# Side-chain changes in a nanobody against a TIGR03792 family protein

The target is a TIGR03792 family protein from Actinomycetota, possibly just one domain of it.

Target sequence: MNYSYVNGERRPVEVLIFQMDPAVVDEFITIDHEVWTLGEALMSSLSRIPFLSKEVWLDDSKPGEVTLVFVWDTQEEWDAVGETAFQQELQALFDSRFPHPIQLVRALHEESQMGIHRVTRFERID

Starting nanobody (VHH): QVQLQESGGGLVQAGGSLRLSCAASGSDGPPLWMGWYRQAPGKQREFVAISLDDYGIYAGSVKGRFTISRDNAKNTVYLQMNSLEPEDTAVYYCNVIDDDDQYWGQGTQVTVSA

The two are predicted to dock like this:
């Protein structure tokens, strides 16, 4: 069987939607990966990234809109990625490498204590 | 596969200095992120310093005393450790990210005597 099915999990989901100049979207995707995604992997004393997955989505009908989708392992792990000196250094590095305006349009999870959670996942594994 | 070899550890008196080196082999060029972690007996491994190009990030406990640097022609990262304290005693591990995979060295012992 080339499929996996997981049931009964409670994985917090984070969705961030940004607006930027359409001309810099490809640059954003590159710098976000090199600085944020990989830099956060180096933060962990367990030598792993603090989330299970991170995806970048584009909507052809909305040029310059970039959606980030995170599936976190636990809420506690996500809460621990708070504003630390390390996170501030990553932000400073990102800003220096990507000196373009970004506007946060929407954060699906941030404003409530009622988070979106992934409960099941069915996946083709090859 | 990337292989990492640390060197430069040893025994030093408090206030002294050591320079650690970590050479990466098996990569197509210098790894993107290179850095150092340490683990003291009975403690969890902790972050010390990492670099992306010329930009270095340091743990608060070593900032101002330790300096990370790179020689990309040799695929080598260095950790200059000054003003060493007994609390710096640990096994120091090199860590790199290359092709989105994370690699670790075998570690080099640093012992700082009072």
């Amino acid at each position: 069987m080339n499929y996996s099915y997981v049931n009964g999990e409670r994985r917090p989901v984070e969705v961030l939607i940004f607006q930027m100049d359409p001309a810099v979207v490809d640059e954003f995707i590159t710098i976000d990966h090199e600085v944020w995604t990989l830099g956060e992997a180096l933060m962990s004393s367990l030598s792993r990234i603090p989330f299970l997955s991170k995806e970048v989505w584009l909507d052809d009908s909305k040029p310059g809109e970039v959606t980030l989708v995170f599936v976190w392992d636990t809420q506690e792990e996500w809460d621990a990625v708070g504003e630390t000196a390390f996170q501030q250094e990553l932000q400073a590095l990102f800003d220096s490498r990507f000196p373009h305006p970004i506007q946060l349009v929407r954060a699906l999870h941030e404003e409530s204590q009622m988070g979106i959670h992934r409960v099941t996942r069915f996946e083709r594994i090859d | 596969q990337v292989q990492l070899q640390e060197s430069g550890g040893g025994l030093v008196q408090a206030g002294g200095s050591l320079r650690l080196s970590c050479a990466a082999s098996g990569s197509d060029g210098p790894p993107l992120w290179m850095g150092w972690y340490r683990q003291a007996p009975g403690k969890q491994r902790e972050f010390v310093a990492i670099s992306l190009d010329d930009y270095g990030i340091y743990a608060g406990s070593v900032k101002g005393r330790f300096t990370i640097s790179r020689d990309n022609a040799k695929n080598t990262v260095y950790l200059q450790m000054n003003s060493l304290e007994p609390e710096d005693t640990a096994v120091y591990y090199c860590n790199v990210i290359d092709d989105d995979d994370q690699y670790w060295g075998q570690g080099t012992q640093v012992t700082v005597s009072a």

The site on the target comprises two helical stretches, His33 to Met43 and Ala85 to Arg97, plus loop residues Ser44 and Ser47. Numbering is sequential along each chain and follows no antibody scheme.

All structures here are predicted, and every outcome comes from comparing computed interfaces, with nothing measured. Each design is built on the best so far, called the reference, and compared with it.

## 1. p.Leu32Trp

The nanobody's Leu32, in CDR1, rests against the target's Glu34. With tryptophan there, computed binding goes down.

Trp32 keeps that contact and adds a hydrogen bond to the Glu34 backbone, but the nanobody's Tyr55 loses its hydrogen bond to the target's Glu89. Accommodating the large ring may cost more elsewhere than it gains locally.

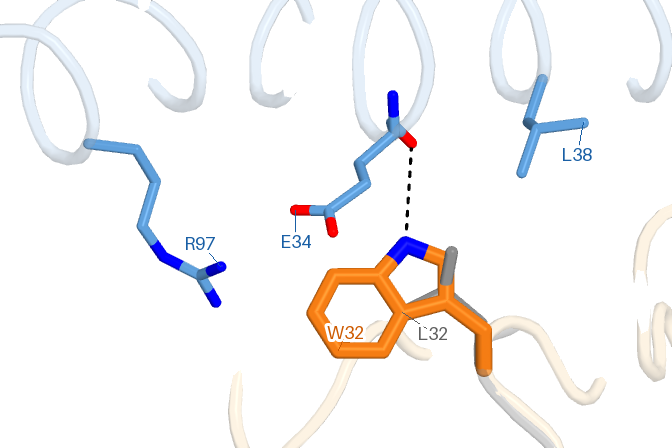
The p.Leu32Trp change beside Glu34, Leu38 and Arg97, with the old side chain gray, the new one orange and target residues blue. Each close-up shows one of several predicted models, with close polar atoms joined by dashes; the text counts only contacts that most of the models share.

## 2. p.Ile57Thr and p.Asp100Ser

Ile57 in CDR2 touches the target's Phe86 and Glu89, while Asp100 in CDR3 lies against the target's His33 and hydrogen-bonds to it. Predicted affinity is much lower.

The complex cannot be placed reliably, so there are no new contacts to read. Losing either nonpolar bulk or the carboxylate could be responsible.

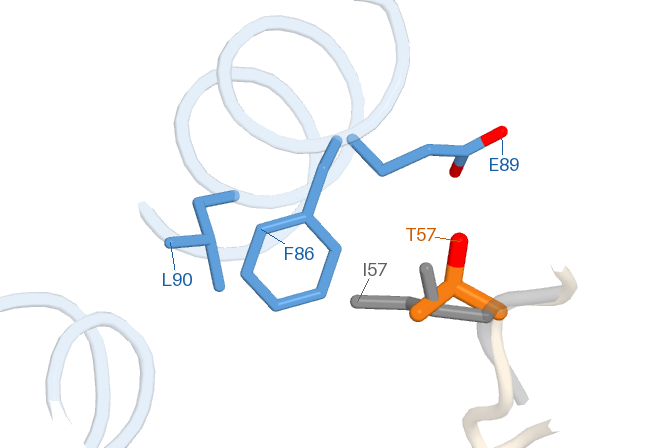
The p.Ile57Thr change, overlaid on the earlier design's pose, near target Phe86, Glu89 and Leu90.

## 3. p.Asp100Gly

This change removes the CDR3 side chain that hydrogen-bonds to the target's His33. Computed binding drops sharply.

Again no trustworthy pose emerges, this time from a single change. The carboxylate probably anchors the loop to the histidine, though glycine may also loosen the loop itself.

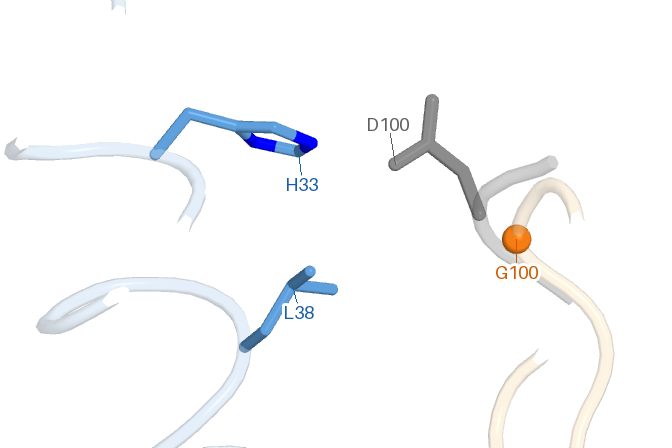
The p.Asp100Gly change near target His33 and Leu38.

## 4. p.Leu52Met and p.Tyr58Ser

Both positions are in CDR2, where Leu52 touches the target's Leu93 and Tyr58 has no consistent partner. The pair is computed to be favorable and becomes the reference.

Met52 reaches the target's Val35 and Arg97 as well as Leu93, while Ser58 only grazes Phe86. A longer, flexible side chain bridging both helices is a plausible explanation, although neither change is tested alone. The gain comes despite the nanobody's Tyr55 losing its hydrogen bond to Glu89.

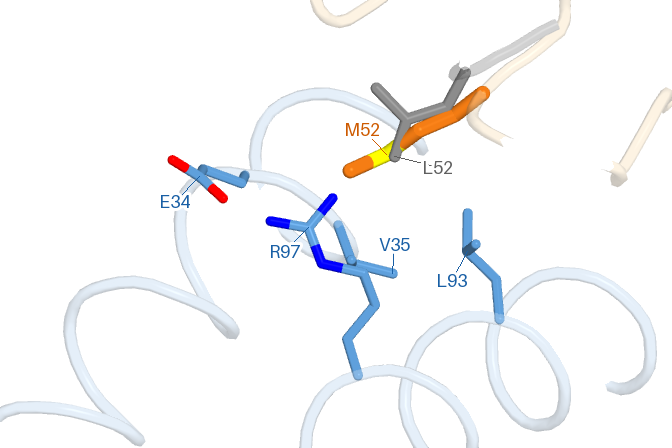
The p.Leu52Met change among target Glu34, Val35, Leu93 and Arg97.

## 5. p.Trp33Leu

Trp33 in CDR1 hydrogen-bonds to the backbone of the target's Glu34 and covers Leu38, Gly39, Leu42 and Leu93. Leucine leaves predicted affinity far lower.

Leu33 retains only the Leu38 contact. It has neither the indole NH nor the broad ring, which probably explains why it cannot tie the two helices to the nanobody.

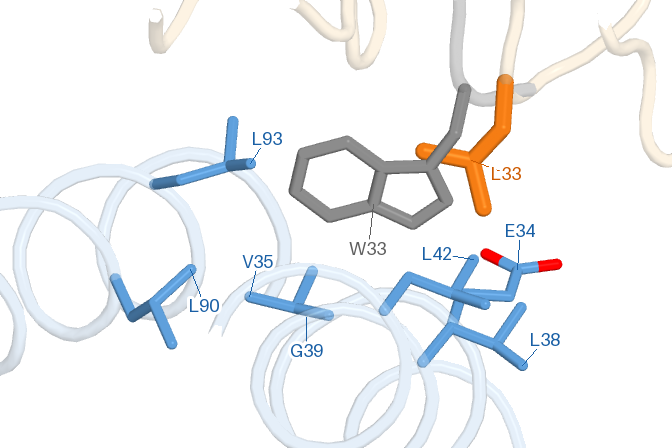
The p.Trp33Leu change facing target Glu34, Leu38, Gly39, Leu42 and Leu93.

## 6. p.Asp53Ser and p.Asn95Tyr

Asp53 in CDR2 forms a salt bridge with the target's Arg97 and touches Leu93. Asn95 in CDR3 just brushes the target's Leu42. Together the changes are computed to be unfavorable.

Tyr95 settles against Leu42, but Ser53 finds no stable partner. The added packing may not repay the lost charge pair.

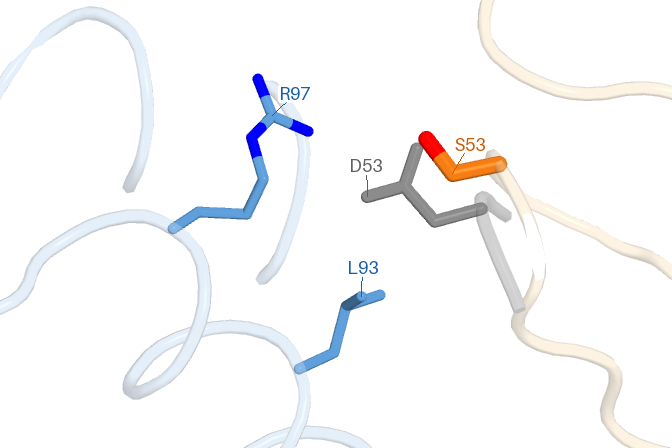
The p.Asp53Ser change beside target Leu93 and Arg97.

## 7. p.Tyr55Gln and p.Asp100His

Tyr55 in CDR2 lies across the target's Ala92, Leu93 and Ser96, and Asp100 holds the target's His33. Computed binding falls a long way.

Gln55 keeps only Leu93, and His100 makes no lasting contact. Given design 3, losing the aspartate could be enough, so the glutamine's share is unclear.

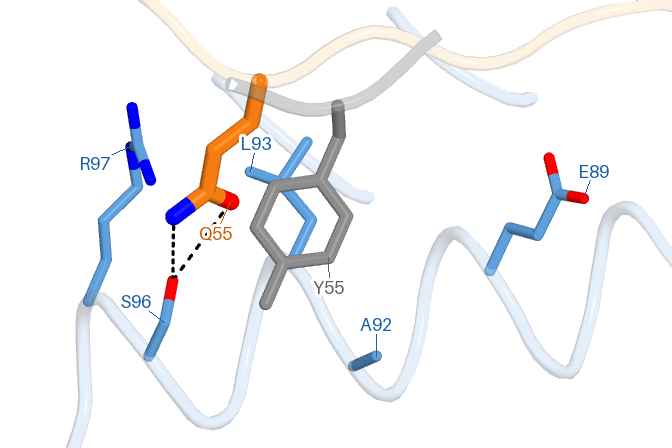
The p.Tyr55Gln change along target Glu89, Ala92, Leu93 and Ser96.

## 8. p.Trp33Met

Methionine replaces the CDR1 ring that bonds to the target's Glu34 backbone and spans Leu38, Gly39, Leu42 and Leu93. The change is computed to be strongly unfavorable.

Met33 reaches Leu38 and Leu42 but loses the rest. Together with the leucine result, this suggests that hydrophobicity cannot substitute for the indole's shape and hydrogen bond.

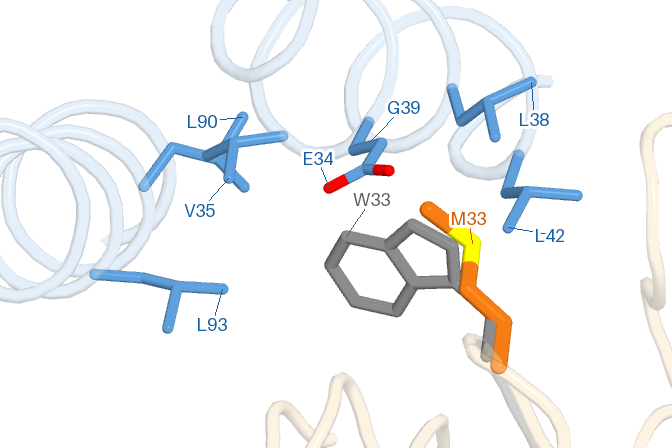
The p.Trp33Met change facing target Glu34, Leu38, Gly39, Leu42 and Leu93.

## 9. p.Ile50Thr, p.Tyr55Phe and p.Asp101Glu

In CDR2, Ile50 contacts the target's Leu42 and Met43, and Tyr55 contacts Ala92, Leu93 and Ser96. Asp101 in CDR3 has no regular partner. Predicted affinity is higher, and all three changes enter the reference.

Phe55 sits against the target's Glu89 and Leu93, Thr50 only skims Leu42 and Met43, and Glu101 remains unengaged. The nanobody's Met52 also picks up Glu34. The tyrosine hydroxyl, already without its Glu89 bond, may be dispensable, but these contacts do not show which change helps.

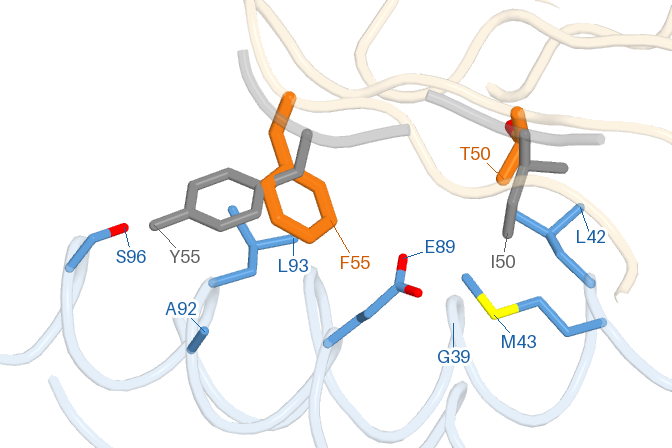
The p.Tyr55Phe and p.Ile50Thr changes with target Leu42, Met43, Glu89 and Leu93.

## 10. p.Ile97Leu and p.Asp100Arg

In CDR3, Ile97 leans on the target's Leu42 and Asp100 bonds to the target's His33. Computed binding goes down.

Leu97 touches both Leu38 and Leu42, while Arg100 has no steady partner. The nanobody's Asp99 gains a backbone hydrogen bond with His33, which may partly offset the loss of Asp100.

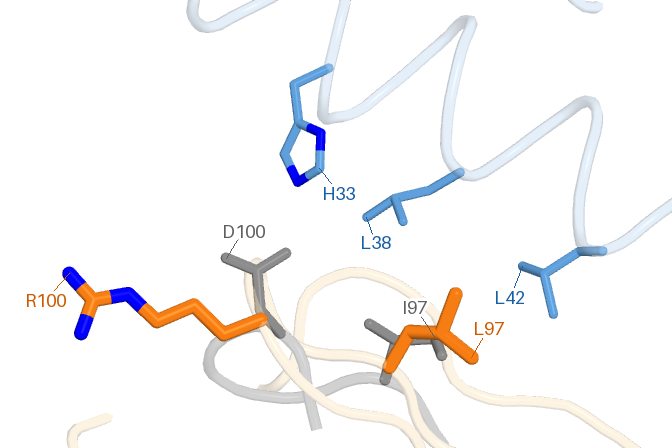
The p.Ile97Leu and p.Asp100Arg changes near target His33, Leu38 and Leu42.

## 11. p.Thr50Asn and p.Asp100Ser

Thr50 lightly touches the target's Leu42 and Met43, and Asp100 is paired with the target's His33. This design has much lower predicted affinity.

Asn50 just grazes Leu42, Ser100 fails to engage, and the nanobody's Met52 comes off Leu93. Serine's hydroxyl seems a poor stand-in for the carboxylate, though a more polar residue at 50 could also contribute.

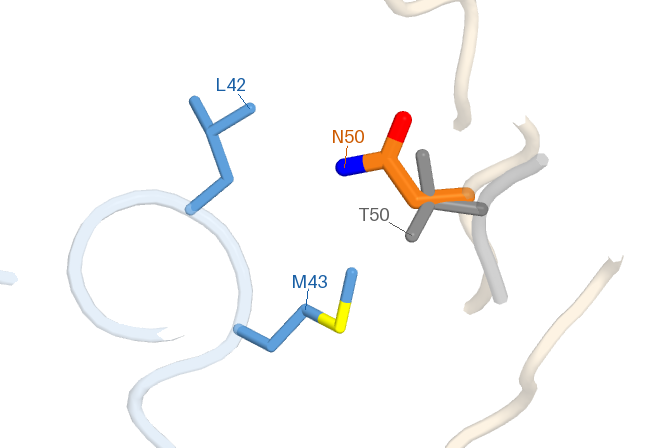
The p.Thr50Asn change beside target Leu42 and Met43.

## 12. p.Leu32Met, p.Gly56Ala and p.Asp100Gln

Leu32 rests on the target's Glu34, Gly56 in CDR2 skims Glu89, and Asp100 bonds to His33. The combination is computed to be very unfavorable.

Met32 and Ala56 reproduce the old contacts, whereas Gln100 lets go of His33. That makes position 100 the likeliest cause, even though glutamine can form hydrogen bonds.

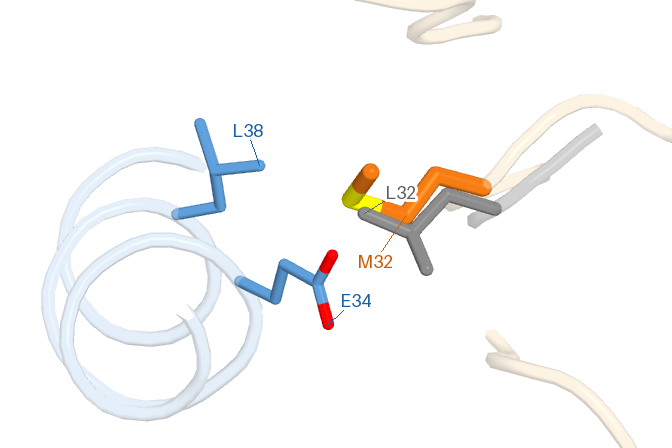
The p.Leu32Met change near target Glu34 and Leu38.

## 13. p.Met52His, p.Phe55Tyr and p.Ile97Thr

Met52 contacts the target's Glu34, Val35 and Leu93, Phe55 contacts Glu89 and Leu93, and Ile97 contacts Leu42. Predicted affinity comes out lower.

His52 touches Leu93 and Arg97, with a backbone hydrogen bond to the latter, but leaves Glu34 and Val35. Tyr55 bonds to Glu89, and Thr97 trades Leu42 for Leu38. The salt bridge to Arg97 passes from the nanobody's Asp53 to its Asp54. The new polar bonds apparently do not make up for the lost packing.

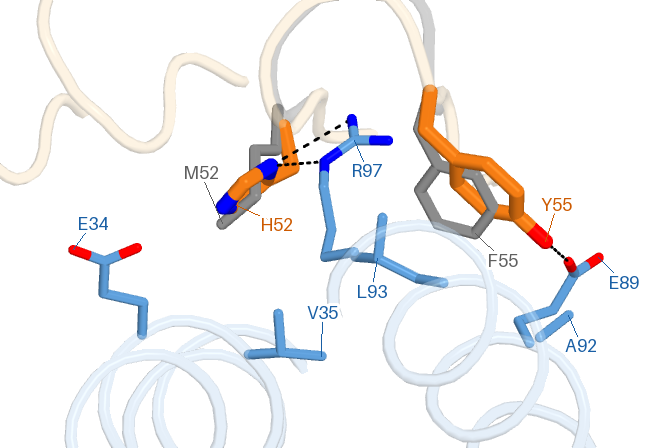
The p.Met52His and p.Phe55Tyr changes among target Glu34, Val35, Glu89, Leu93 and Arg97.

## 14. p.Trp33Ile and p.Met52Gln

Trp33 bonds to the target's Glu34 backbone and covers Leu38, Gly39, Leu42, Met43 and Leu93. Met52 touches Glu34, Val35 and Leu93. With both replaced, computed binding goes down.

Ile33 holds only Leu38. Gln52 stays on Leu93 and hydrogen-bonds to Arg97 and to the Glu34 backbone. Taking over that backbone bond may soften the loss of tryptophan.

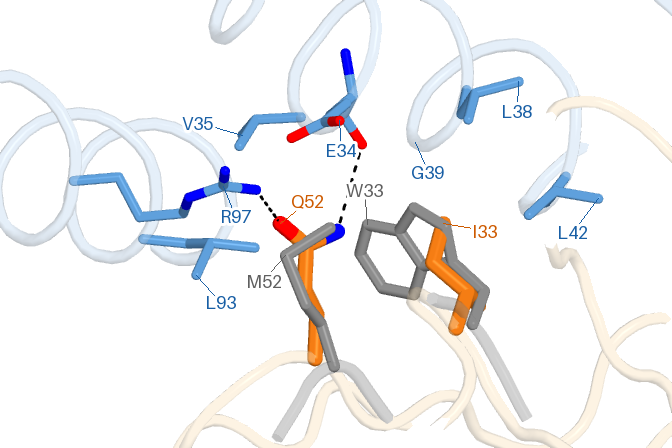
The p.Trp33Ile and p.Met52Gln changes with target Glu34, Leu38, Leu42, Leu93 and Arg97.

## 15. p.Leu32Glu, p.Asp53Arg and p.Ser58Gly

Leu32 lies against the target's Glu34, Asp53 pairs with Arg97, and Ser58 brushes Phe86. Predicted affinity is far lower.

Glu32 now puts a negative charge beside Glu34, and Arg53 puts a positive one against Arg97. Gly58 makes only glancing contact with Phe86 and Glu89. Repulsion and the lost salt bridge are the likely causes, though their shares cannot be separated.

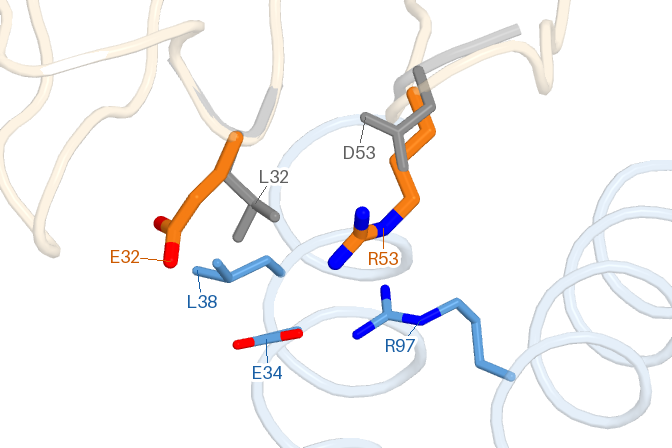
The p.Leu32Glu and p.Asp53Arg changes near target Glu34, Leu38 and Arg97.

## 16. p.Phe55Met

Phe55 sits on the target's Glu89 and Leu93. With methionine, computed binding is essentially unchanged, and the reference keeps phenylalanine.

Met55 touches the same residues. This position seems to need a sizeable nonpolar surface, which need not be aromatic.

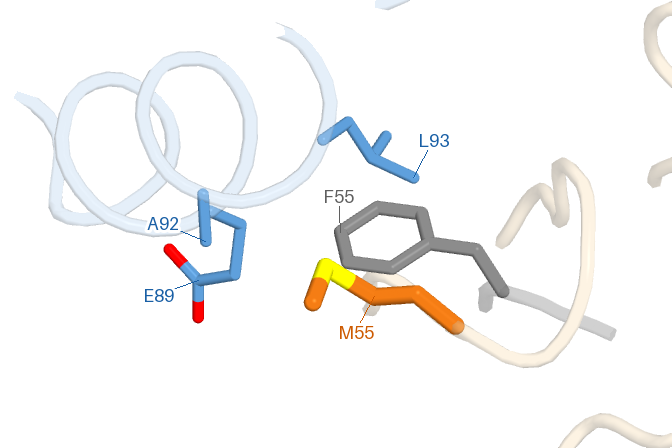
The p.Phe55Met change beside target Glu89, Ala92 and Leu93.

## 17. p.Ile57Phe

Ile57 in CDR2 nestles among the target's Met43, Phe86, Glu89 and Leu90. Computed binding goes up, making this design the reference.

Phe57 keeps those neighbors and extends to Leu93, while the nanobody's Trp33 gains Val35. The larger ring probably fills this mostly hydrophobic patch more completely. In the framework, Phe47 loses contact with the target's Phe86 and Lys63 loses its salt bridge to Glu89, apparently an affordable price.

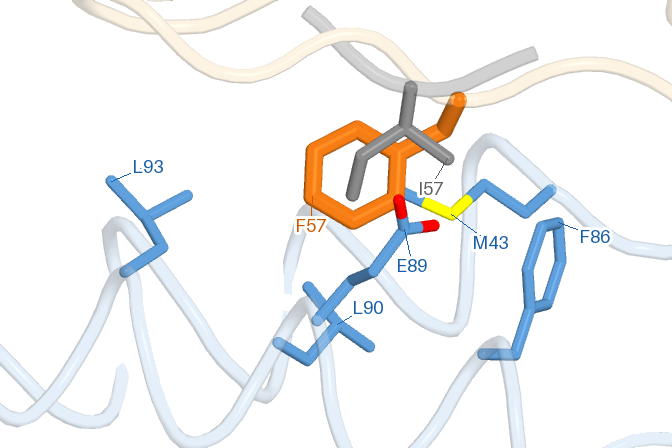
The p.Ile57Phe change among target Met43, Phe86, Glu89, Leu90 and Leu93.

## 18. p.Trp33Leu and p.Phe57Val

Trp33 bonds to the target's Glu34 backbone and covers Val35, Leu38, Gly39, Leu42, Met43 and Leu93. Phe57 touches Met43, Phe86, Glu89, Leu90 and Leu93. Replacing both is computed to be highly unfavorable.

The nanobody shifts position, leaving Leu33 on Leu42 and Met43, and Val57 on Met43 alone. Framework hydrogen bonds from Tyr37 to the target's Leu42 backbone and from Gln44 to its Ser47 disappear. The two rings probably help set the pose.

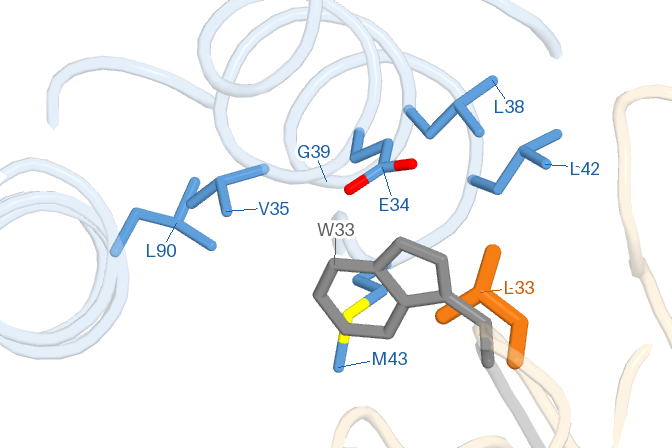
The p.Trp33Leu change facing target Glu34, Val35, Leu38, Leu42 and Met43.

## 19. p.Gly56Gln and p.Phe57Leu

Gly56 skims the target's Glu89, while Phe57 spans Met43, Phe86, Glu89, Leu90 and Leu93. Predicted affinity is much lower.

Gln56 adds no real contact, and Leu57 retains only Met43 and Phe86. Leucine probably underfills the patch, though replacing glycine could also strain the loop.

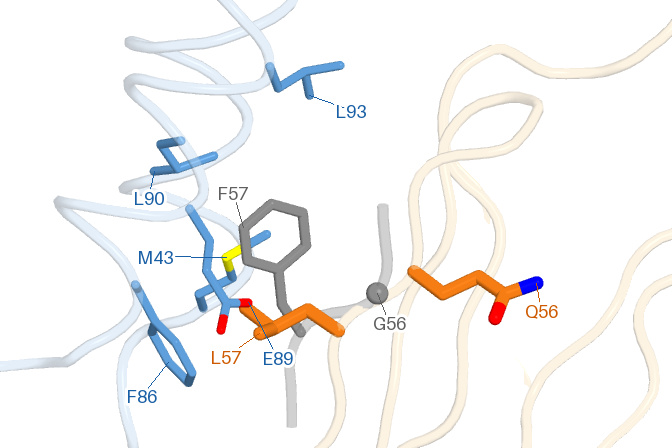
The p.Phe57Leu and p.Gly56Gln changes with target Met43, Phe86, Glu89, Leu90 and Leu93.

## What this target wants from a binder

Design 17 is the best overall, with a confidently modelled interface and much higher predicted affinity than the start. It carries p.Ile50Thr, p.Leu52Met, p.Tyr55Phe, p.Ile57Phe, p.Tyr58Ser and p.Asp101Glu.

Final sequence: QVQLQESGGGLVQAGGSLRLSCAASGSDGPPLWMGWYRQAPGKQREFVATSMDDFGFSAGSVKGRFTISRDNAKNTVYLQMNSLEPEDTAVYYCNVIDDDEQYWGQGTQVTVSA

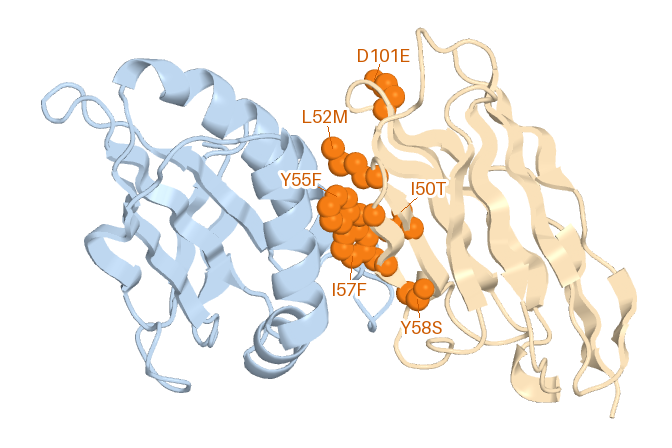
The final complex, with the target pale blue, the nanobody pale orange and side chains that differ from the start as orange spheres.

The predictions favor large nonpolar side chains that bridge the target's helices. The nanobody's Trp33 is central, covering Leu38, Leu42 and Leu93 while bonding to the Glu34 backbone. Phe57 suits the patch around Met43, Phe86 and Leu90, and is the only gain traced to a single change. Met52 reaches from Val35 to Leu93, though its support comes from combined changes, and position 55 accepts phenylalanine or methionine.

Around that core, the predictions favor two aspartates on the nanobody: Asp100 for the target's His33 and Asp53 for its Arg97. Every design that replaces either has lower computed binding, although only p.Asp100Gly is tested alone.

They argue against smaller side chains at 33 or 57, tryptophan at 32, and like charges beside the target's Glu34 or Arg97. Extra hydrogen bonds appear to be a poor trade when they cost nonpolar packing.